# Minibinder design against a VapC45 PIN-like domain-containing protein

The target is a bacterial VapC45 PIN-like domain-containing protein.

Target sequence: MKPPEPFTWFVDRSLGRKIVLDLRAAGFHVEEHADHFAHNALDAEWLGEAGRRGWVVLTKDKAVRRNALELAAILTAEVACFSLGAGNLKSEQMAQAFITARRRMEKALRRFDPAMTASVTVTGHVRVLMAASQLLAQPRDIK

Starting binder sequence: MEEESSEERRRERERLIRMLEEMIERLAKAANAAKDDEEREYYLELLILKILILRLARRGGNFRELFDFFMRLFRNQ

The predicted pose of the binder on its target:
Amino acid sequence: MKPPEPFTWFVDRSLGRKIVLDLRAAGFHVEEHADHFAHNALDAEWLGEAGRRGWVVLTKDKAVRRNALELAAILTAEVACFSLGAGNLKSEQMAQAFITARRRMEKALRRFDPAMTASVTVTGHVRVLMAASQLLAQPRDIK
Amino acid sequence: MEEESSEERRRERERLIRMLEEMIERLAKAANAAKDDEEREYYLELLILKILILRLARRGGNFRELFDFFMRLFRNQ
């Protein structure tokens, strides 16, 4: 089931808290991990709740591509997750990447049902890596 | 009488869900420990199928058809 509009963007712990202020200033409706979950909450717990609430997850954690346990949690929770493709970005650069990508992320959310994983580049391009009905399909660039 | 049969079906669905959750965890660990990309893809395909079945079971569909479908996929691994 697609996340409800207007979208609620959930910032996980990997992005830190400074990005939240920048995203809100740009008009994002943001929820953050620390306000809802214990520091040591398991991925399955907070992803499950995010999926039930229809939140869209923002992260910089690249482990999704390599860690099948993390992938299973995302798929089971039926959540949409966008991850930054580049490491070592400053908070302002991470925020700007998501702000620039907003239209493309929303387009992907309207096109594909959760569960979904996608990458976001520093220039705001969005590539859907995996969607529930297309989990073995090739990545797709969102114009 | 019909209430008892409905409770048995609910318990069977709950057992199926727990079994699928356990299998999903094992398949994910197997994929992470795979020796090469071919083996990893094999475990990921099974993982995805089990997750799809889990999602159907949680929606309260016809468990007999789900069980039969699952057993065919498991047998064809």

All structures here are predicted, and every effect on binding is computed from them rather than measured.

## Around the target's Leu69 and Thr76

Step 1 makes Leu54Val in binder helix 2, where the leucine only grazes target Thr76. The variant is expected to be a much weaker binder. Val54 has no lasting target contact. Valine suits helices less well than leucine, which may matter, since so small a lost contact hardly explains the drop.

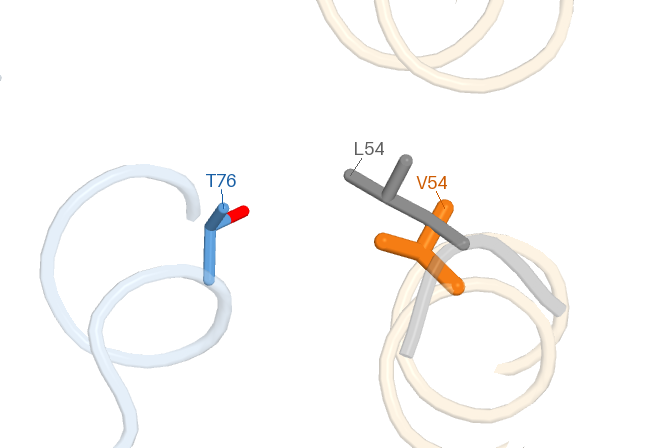
Leu54Val beside target Thr76, with the old side chain gray, the new one orange and target residues blue. In every panel, a dashed line is a polar contact in that particular model; the text follows the consensus of the predictions, so the two can differ.

Step 2 is Asn32Asp in helix 1. The asparagine packs against target Asn67 and Ala68, hydrogen-bonding to the former and to the backbone of the latter. Predicted binding is far weaker, and no reliable complex emerges. Aspartate adds a charge and lacks the amide's hydrogen-bond donor, probably a poor trade here.

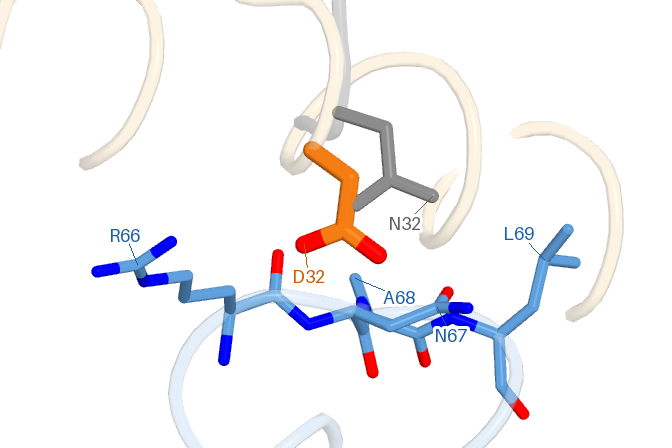
Asn32Asp laid onto the earlier pose, with target Arg66, Asn67, Ala68 and Leu69.

Step 3, Glu25Tyr, replaces a helix 1 residue that brushes target Leu69. Predicted binding is about the same, so the starting design remains the current lead. Tyr25 rests on Leu69 and binder Arg58 gains a hydrogen bond to the target's Thr76 backbone, apparently to little benefit.

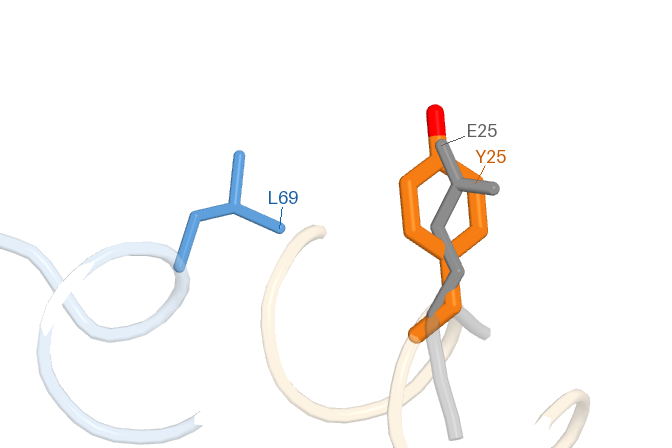
Glu25Tyr beside target Leu69.

## Helix 2 and the target's Met130–Leu136 patch

Step 4 makes Ile48Leu, at a residue lying against target Leu135 and Leu136. The mutation is predicted to improve binding and is carried forward. Leu48 keeps both contacts and adds target Met130, Ala132 and Ala137. Binder Leu44 also meets Met130, while binder Glu41 and Arg58 hydrogen-bond to target Gln138 and the Thr76 backbone, respectively. Branching farther from the backbone probably lets leucine fit this nonpolar patch better.

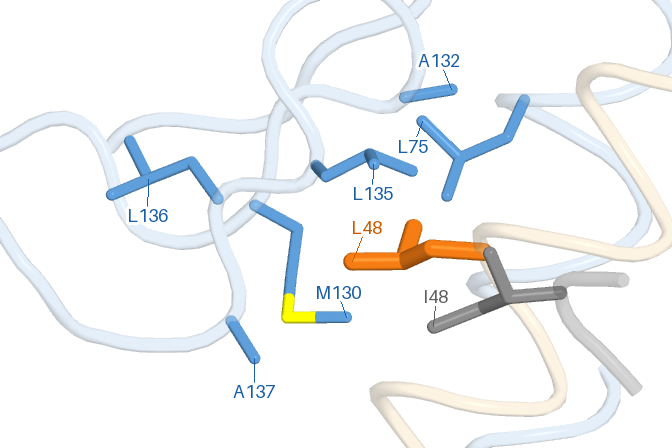
Ile48Leu among target Leu75, Met130, Ala132, Leu135, Leu136 and Ala137.

Step 5 combines Leu44Phe + Leu48Tyr + Leu49Gln + Arg59Ala. Leu44 contacts target Met130, Leu48 covers the nonpolar patch, Leu49 skims target Leu135, and Arg59 forms a salt bridge with target Glu78. The set is predicted to weaken binding sharply, and the binder cannot be placed with confidence. Two aromatic rings may crowd the patch, but the removed salt bridge could matter too.

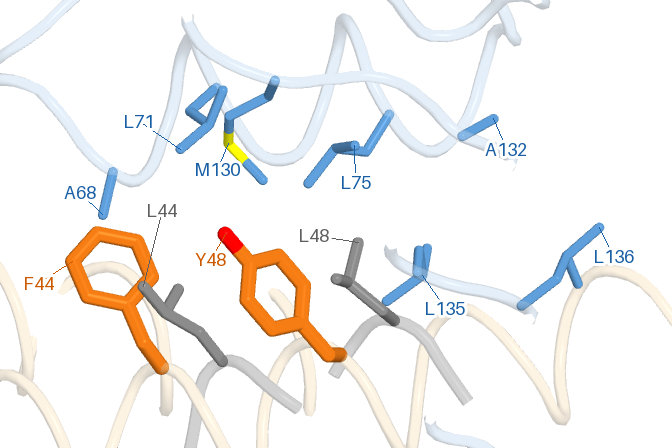
Leu48Tyr and Leu44Phe near target Met130, Ala132, Leu135 and Leu136.

Step 6 tries Ile24Phe + Leu48Val + Arg55Lys + Arg58His. Besides Leu48, this affects Ile24, lightly touching target Ala72 and Thr76; Arg55, salt-bridged to target Glu78; and Arg58, bonded to the Thr76 backbone. Predicted binding is much weaker, with no dependable pose. Valine may underfill the patch and histidine may fall short of Thr76, though neither is tested alone.

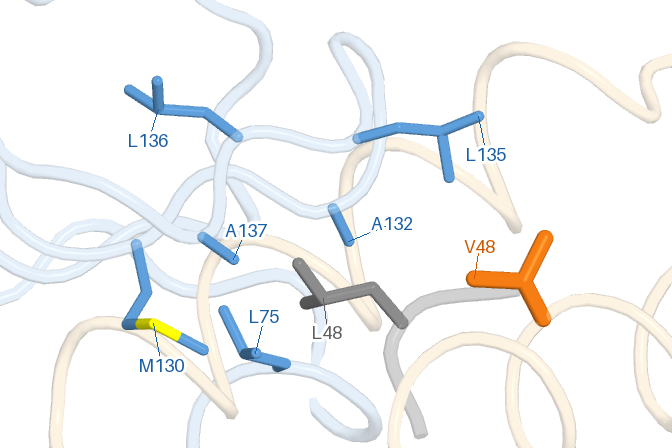
Leu48Val laid onto the earlier pose, with target Met130, Ala132, Leu135 and Leu136.

Step 7 is Arg40Glu + Glu45Val + Leu48Gly + Arg55Lys. Arg40 hydrogen-bonds to the target's Arg66 backbone, Glu45 grazes target Ala137, and Leu48 and Arg55 sit as before. This design is expected to be a far weaker binder, and its placement is uncertain. Glycine removes the side chain covering the patch and tends to loosen helices, one plausible cause among several.

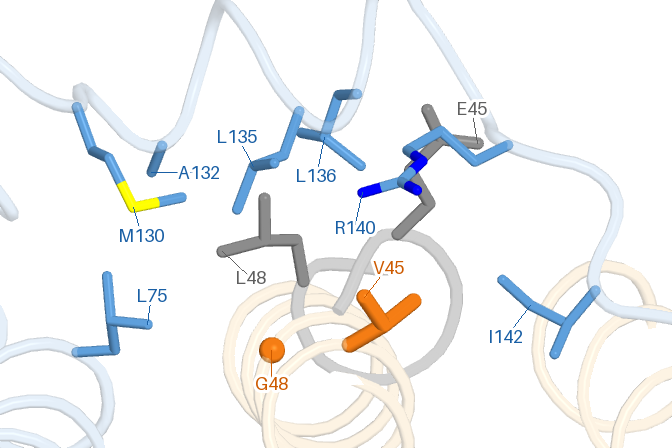
Leu48Gly and Glu45Val near target Met130, Leu135, Leu136, Arg140 and Ile142.

## The target's Asn67–Ala72 stretch

Step 8 returns to Asn32Asp, now alongside Leu48, with the asparagine still bonded to target Asn67 and Ala68. It is predicted to impair binding severely. This time there is a pose to inspect: Asp32 hydrogen-bonds to the backbone of target Ala68 and Leu69 but loses the bond to Asn67. Binder contacts from Glu41 to Gln138, Leu44 to Met130 and Leu48 to Ala132 also disappear. Both tests suggest that this site prefers the neutral amide.

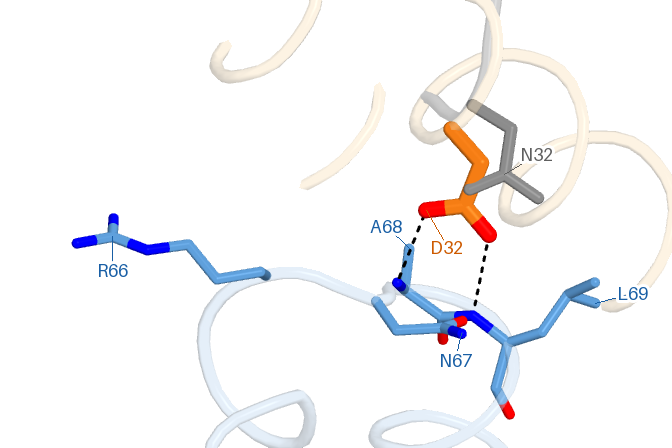
Asn32Asp with the old binder laid onto the new pose, beside target Arg66, Asn67, Ala68 and Leu69.

Step 9 introduces Lys29Arg + Ala31Gly + Leu47Tyr + Leu49Lys. Lys29 lies on target Leu69 and Leu47 on target Ala72, while Ala31 and Leu49 just reach target Ala68 and Leu135, respectively. Predicted binding is far weaker, without a trustworthy complex. Tyrosine may be too bulky against Ala72, or glycine may destabilize helix 1.

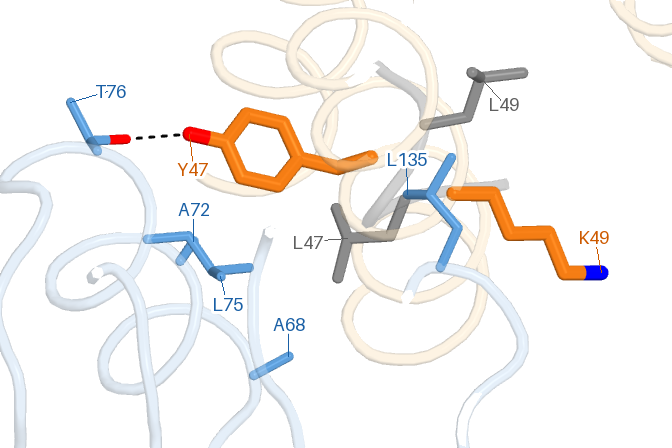
Leu47Tyr and Leu49Lys near target Ala68, Ala72, Leu75, Thr76 and Leu135.

Step 10 makes Ala28Asn + Arg40Leu + Glu45Thr + Leu48Tyr. Ala28 nestles against target Ala68 and Leu69, and the other three hold the contacts described in step 7. The combination is predicted to weaken binding greatly, leaving the pose unresolved. A larger polar residue at 28 and a ring at 48 could each disrupt close nonpolar packing.

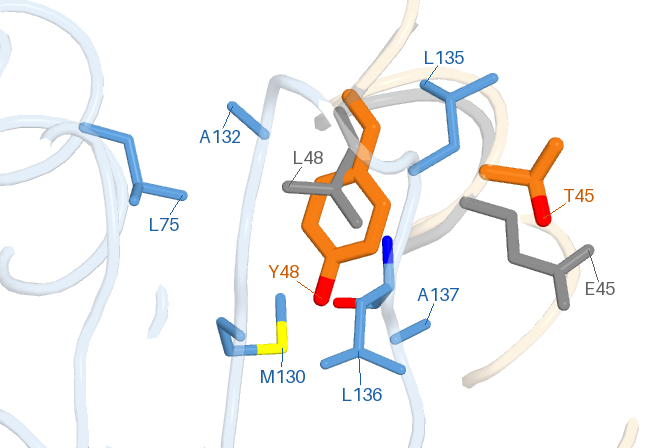
Leu48Tyr and Glu45Thr laid onto the earlier pose, with target Met130, Leu135, Leu136 and Ala137.

## The target's Glu78 and the binder's periphery

Step 11 is Glu22Arg + Arg26Glu + Lys29Glu + Arg55Leu. Glu22 and Arg26 make no regular target contact, Lys29 touches target Leu69, and Arg55 pairs with target Glu78. Predicted binding is essentially unchanged, and the current lead stays. Glu29 and Leu55 retain their packing partners, but the pose shifts, trading several contacts for others. Binder Arg58 now forms a salt bridge with Glu78, perhaps compensating for Arg55.

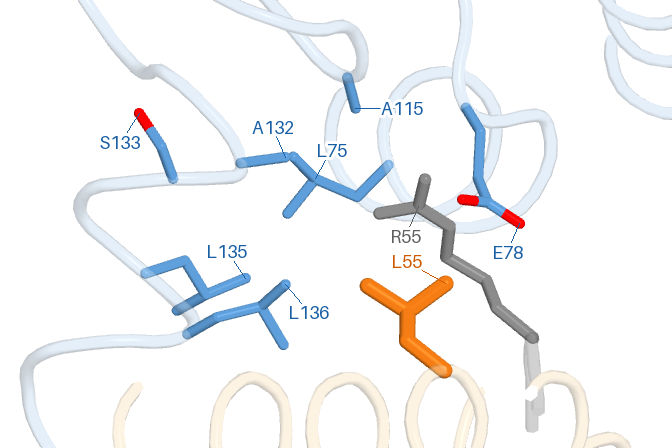
Arg55Leu near target Leu75, Glu78, Leu135 and Leu136.

Step 12 tests Ile24Gly + Glu25Asp + Lys29Tyr + Arg59Ile. Ile24 skims target Ala72 and Thr76, Glu25 and Lys29 border target Leu69, and Arg59 pairs with target Glu78. A much weaker binder is expected, and no convincing pose is found. Glycine and aspartate both favor helices poorly, and isoleucine cannot form the salt bridge, so several causes are possible.

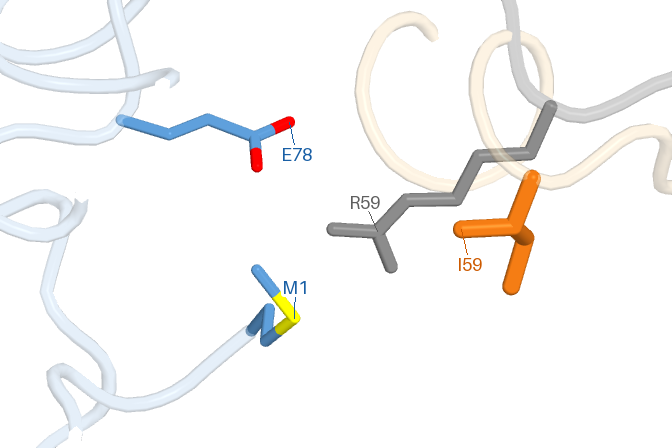
Arg59Ile laid onto the earlier pose, with target Met1 and Glu78.

Step 13 makes Leu66Glu in binder helix 3, at a residue with no persistent target contact. Predicted binding is weaker. Glu66 also stays clear of the target, yet binder Leu44 and Leu48 lose target Met130, and binder Glu41 loses target Gln138. Binder Ile24 gains packing on target Thr76. The effect looks indirect, perhaps because the charge disturbs packing between the binder's helices.

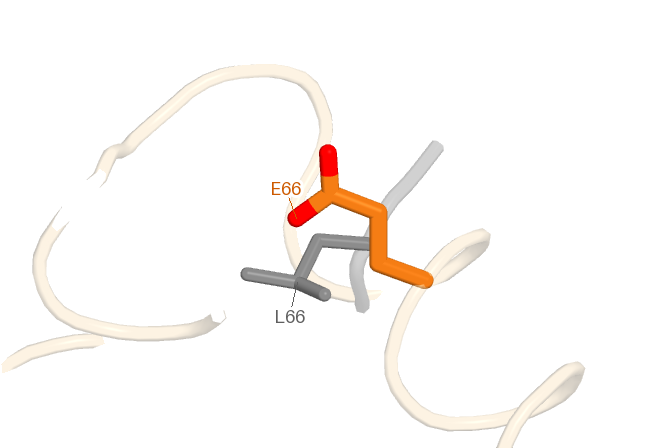
Leu66Glu, with no target residue close enough to draw.

## Along helices 1 and 2

Step 14 combines Glu25Asp + Glu41Gln + Glu45Gln + Ile51Leu. Glu25 and Glu45 graze target Leu69 and Ala137, respectively, Glu41 bonds to target Gln138, and Ile51 sits on target Ala72, Leu75 and Thr76. These mutations are predicted to impair binding heavily, and the model settles on no reliable arrangement. Isoleucine's shape may matter at 51, but the cause is not isolated.

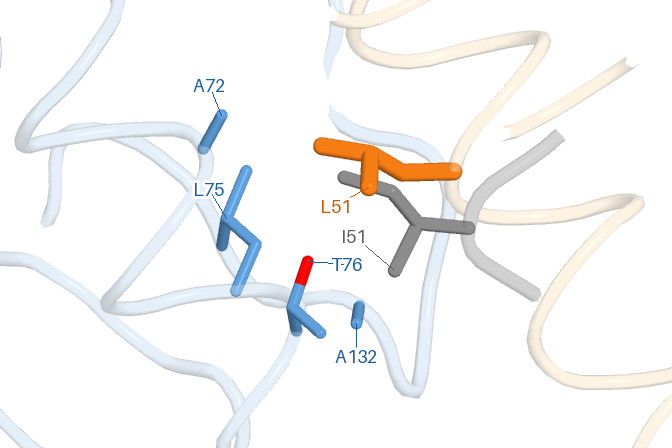
Ile51Leu among target Ala72, Leu75, Thr76 and Ala132.

Step 15 is Glu25Val + Arg40Tyr + Leu52Arg + Arg55Leu. Glu25 and Leu52 lightly touch target Leu69 and Leu135, respectively, Arg40 bonds to the target's Arg66 backbone, and Arg55 pairs with target Glu78. The set is predicted to strengthen binding, and this design becomes the current lead.

In a shifted pose, Arg52 hydrogen-bonds to the backbone of target Leu135 and Gln138 and packs against both, as well as Pro139 and Ile142. Tyr40 lies on target Arg66, which gains a salt bridge to binder Asp37. Leu55 still contacts Glu78, and Val25 remains marginal. Binder Ile24 and Leu56 pick up target Thr76 and Leu136, while the three contacts lost at 41, 44 and 48 in step 8 go again. Arginine's reach and hydrogen-bond donors plausibly suit the exposed backbone, but the gain belongs to all four mutations together.

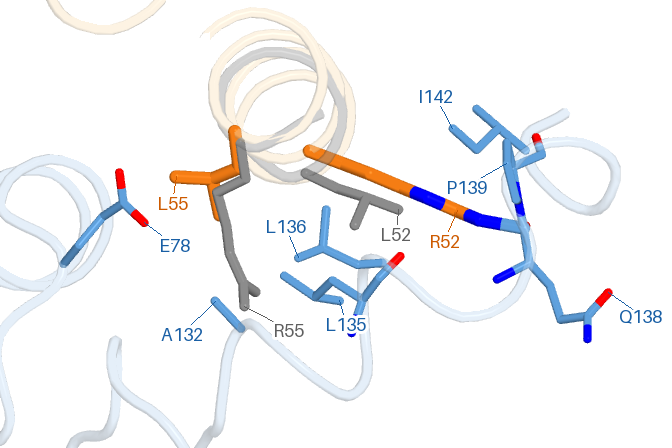
Arg55Leu and Leu52Arg with the old binder laid onto the new pose, near target Glu78, Leu135, Gln138, Pro139 and Ile142.

Step 16 makes Ala28Val, where the alanine fits against target Ala68 and Leu69. Predicted binding is much weaker. Val28 keeps both contacts, but binder Lys29 loses target Leu69 and binder Asn32 loses target Asn67. A new bond from binder Arg59 to the target's Pro114 backbone does not appear to compensate. The extra bulk probably pushes helix 1 out of place.

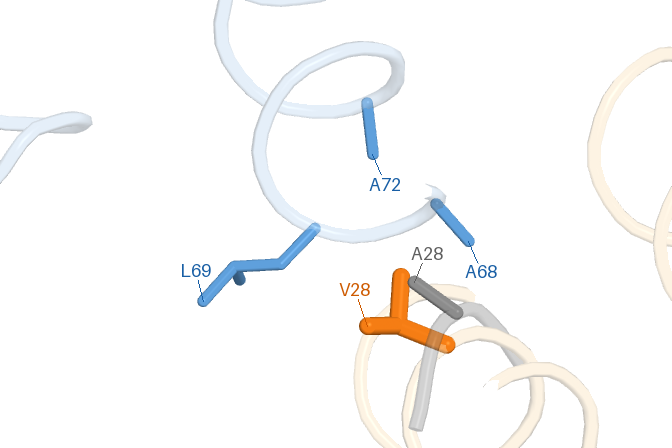
Ala28Val against target Ala68, Leu69 and Ala72.

## What the target wants from a binder

The best design comes from step 15 and carries Glu25Val + Arg40Tyr + Ile48Leu + Leu52Arg + Arg55Leu. It has a confidently modelled interface and is expected to be a far stronger binder than the starting design.

Final binder sequence: MEEESSEERRRERERLIRMLEEMIVRLAKAANAAKDDEEYEYYLELLLLKIRILLLARRGGNFRELFDFFMRLFRNQ

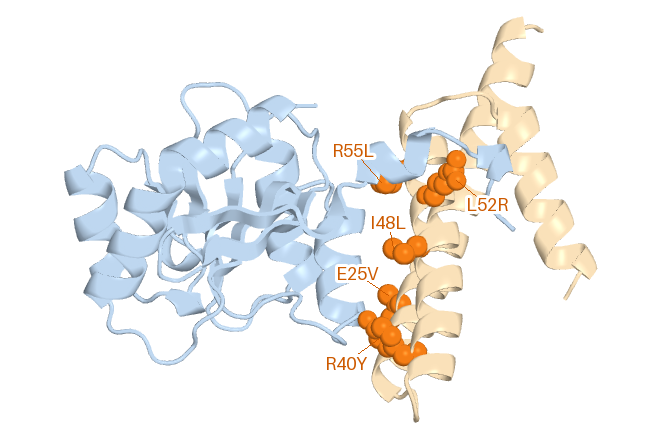
The final complex, with the target pale blue, the binder pale orange and side chains that differ from the start as orange spheres.

On binder helix 1, the predictions favor a small alanine at 28 against target Ala68 and Leu69, and a neutral asparagine at 32 bonding to target Asn67 and Ala68. Position 25 appears more tolerant.

On helix 2, they favor aliphatic packing: leucine at 48 on target Met130 and Leu135, with Leu47, Ile51 and Leu54 along the target's Ala72–Thr76 face. Around this core, the best model places binder Arg52 on the backbone of target Leu135 and Gln138, binder Asp37 and Tyr40 at target Arg66, and binder Arg58 and Arg59 at target Glu78. Binder position 55 can do without its charge in the combinations containing Leu55.

The predictions argue against valine at binder positions 28 or 54, aspartate at 32, and glutamate at 66, even though 66 lies off the interface. Tyrosine, valine and glycine at 48 also look unfavorable, though each was tried only alongside other mutations.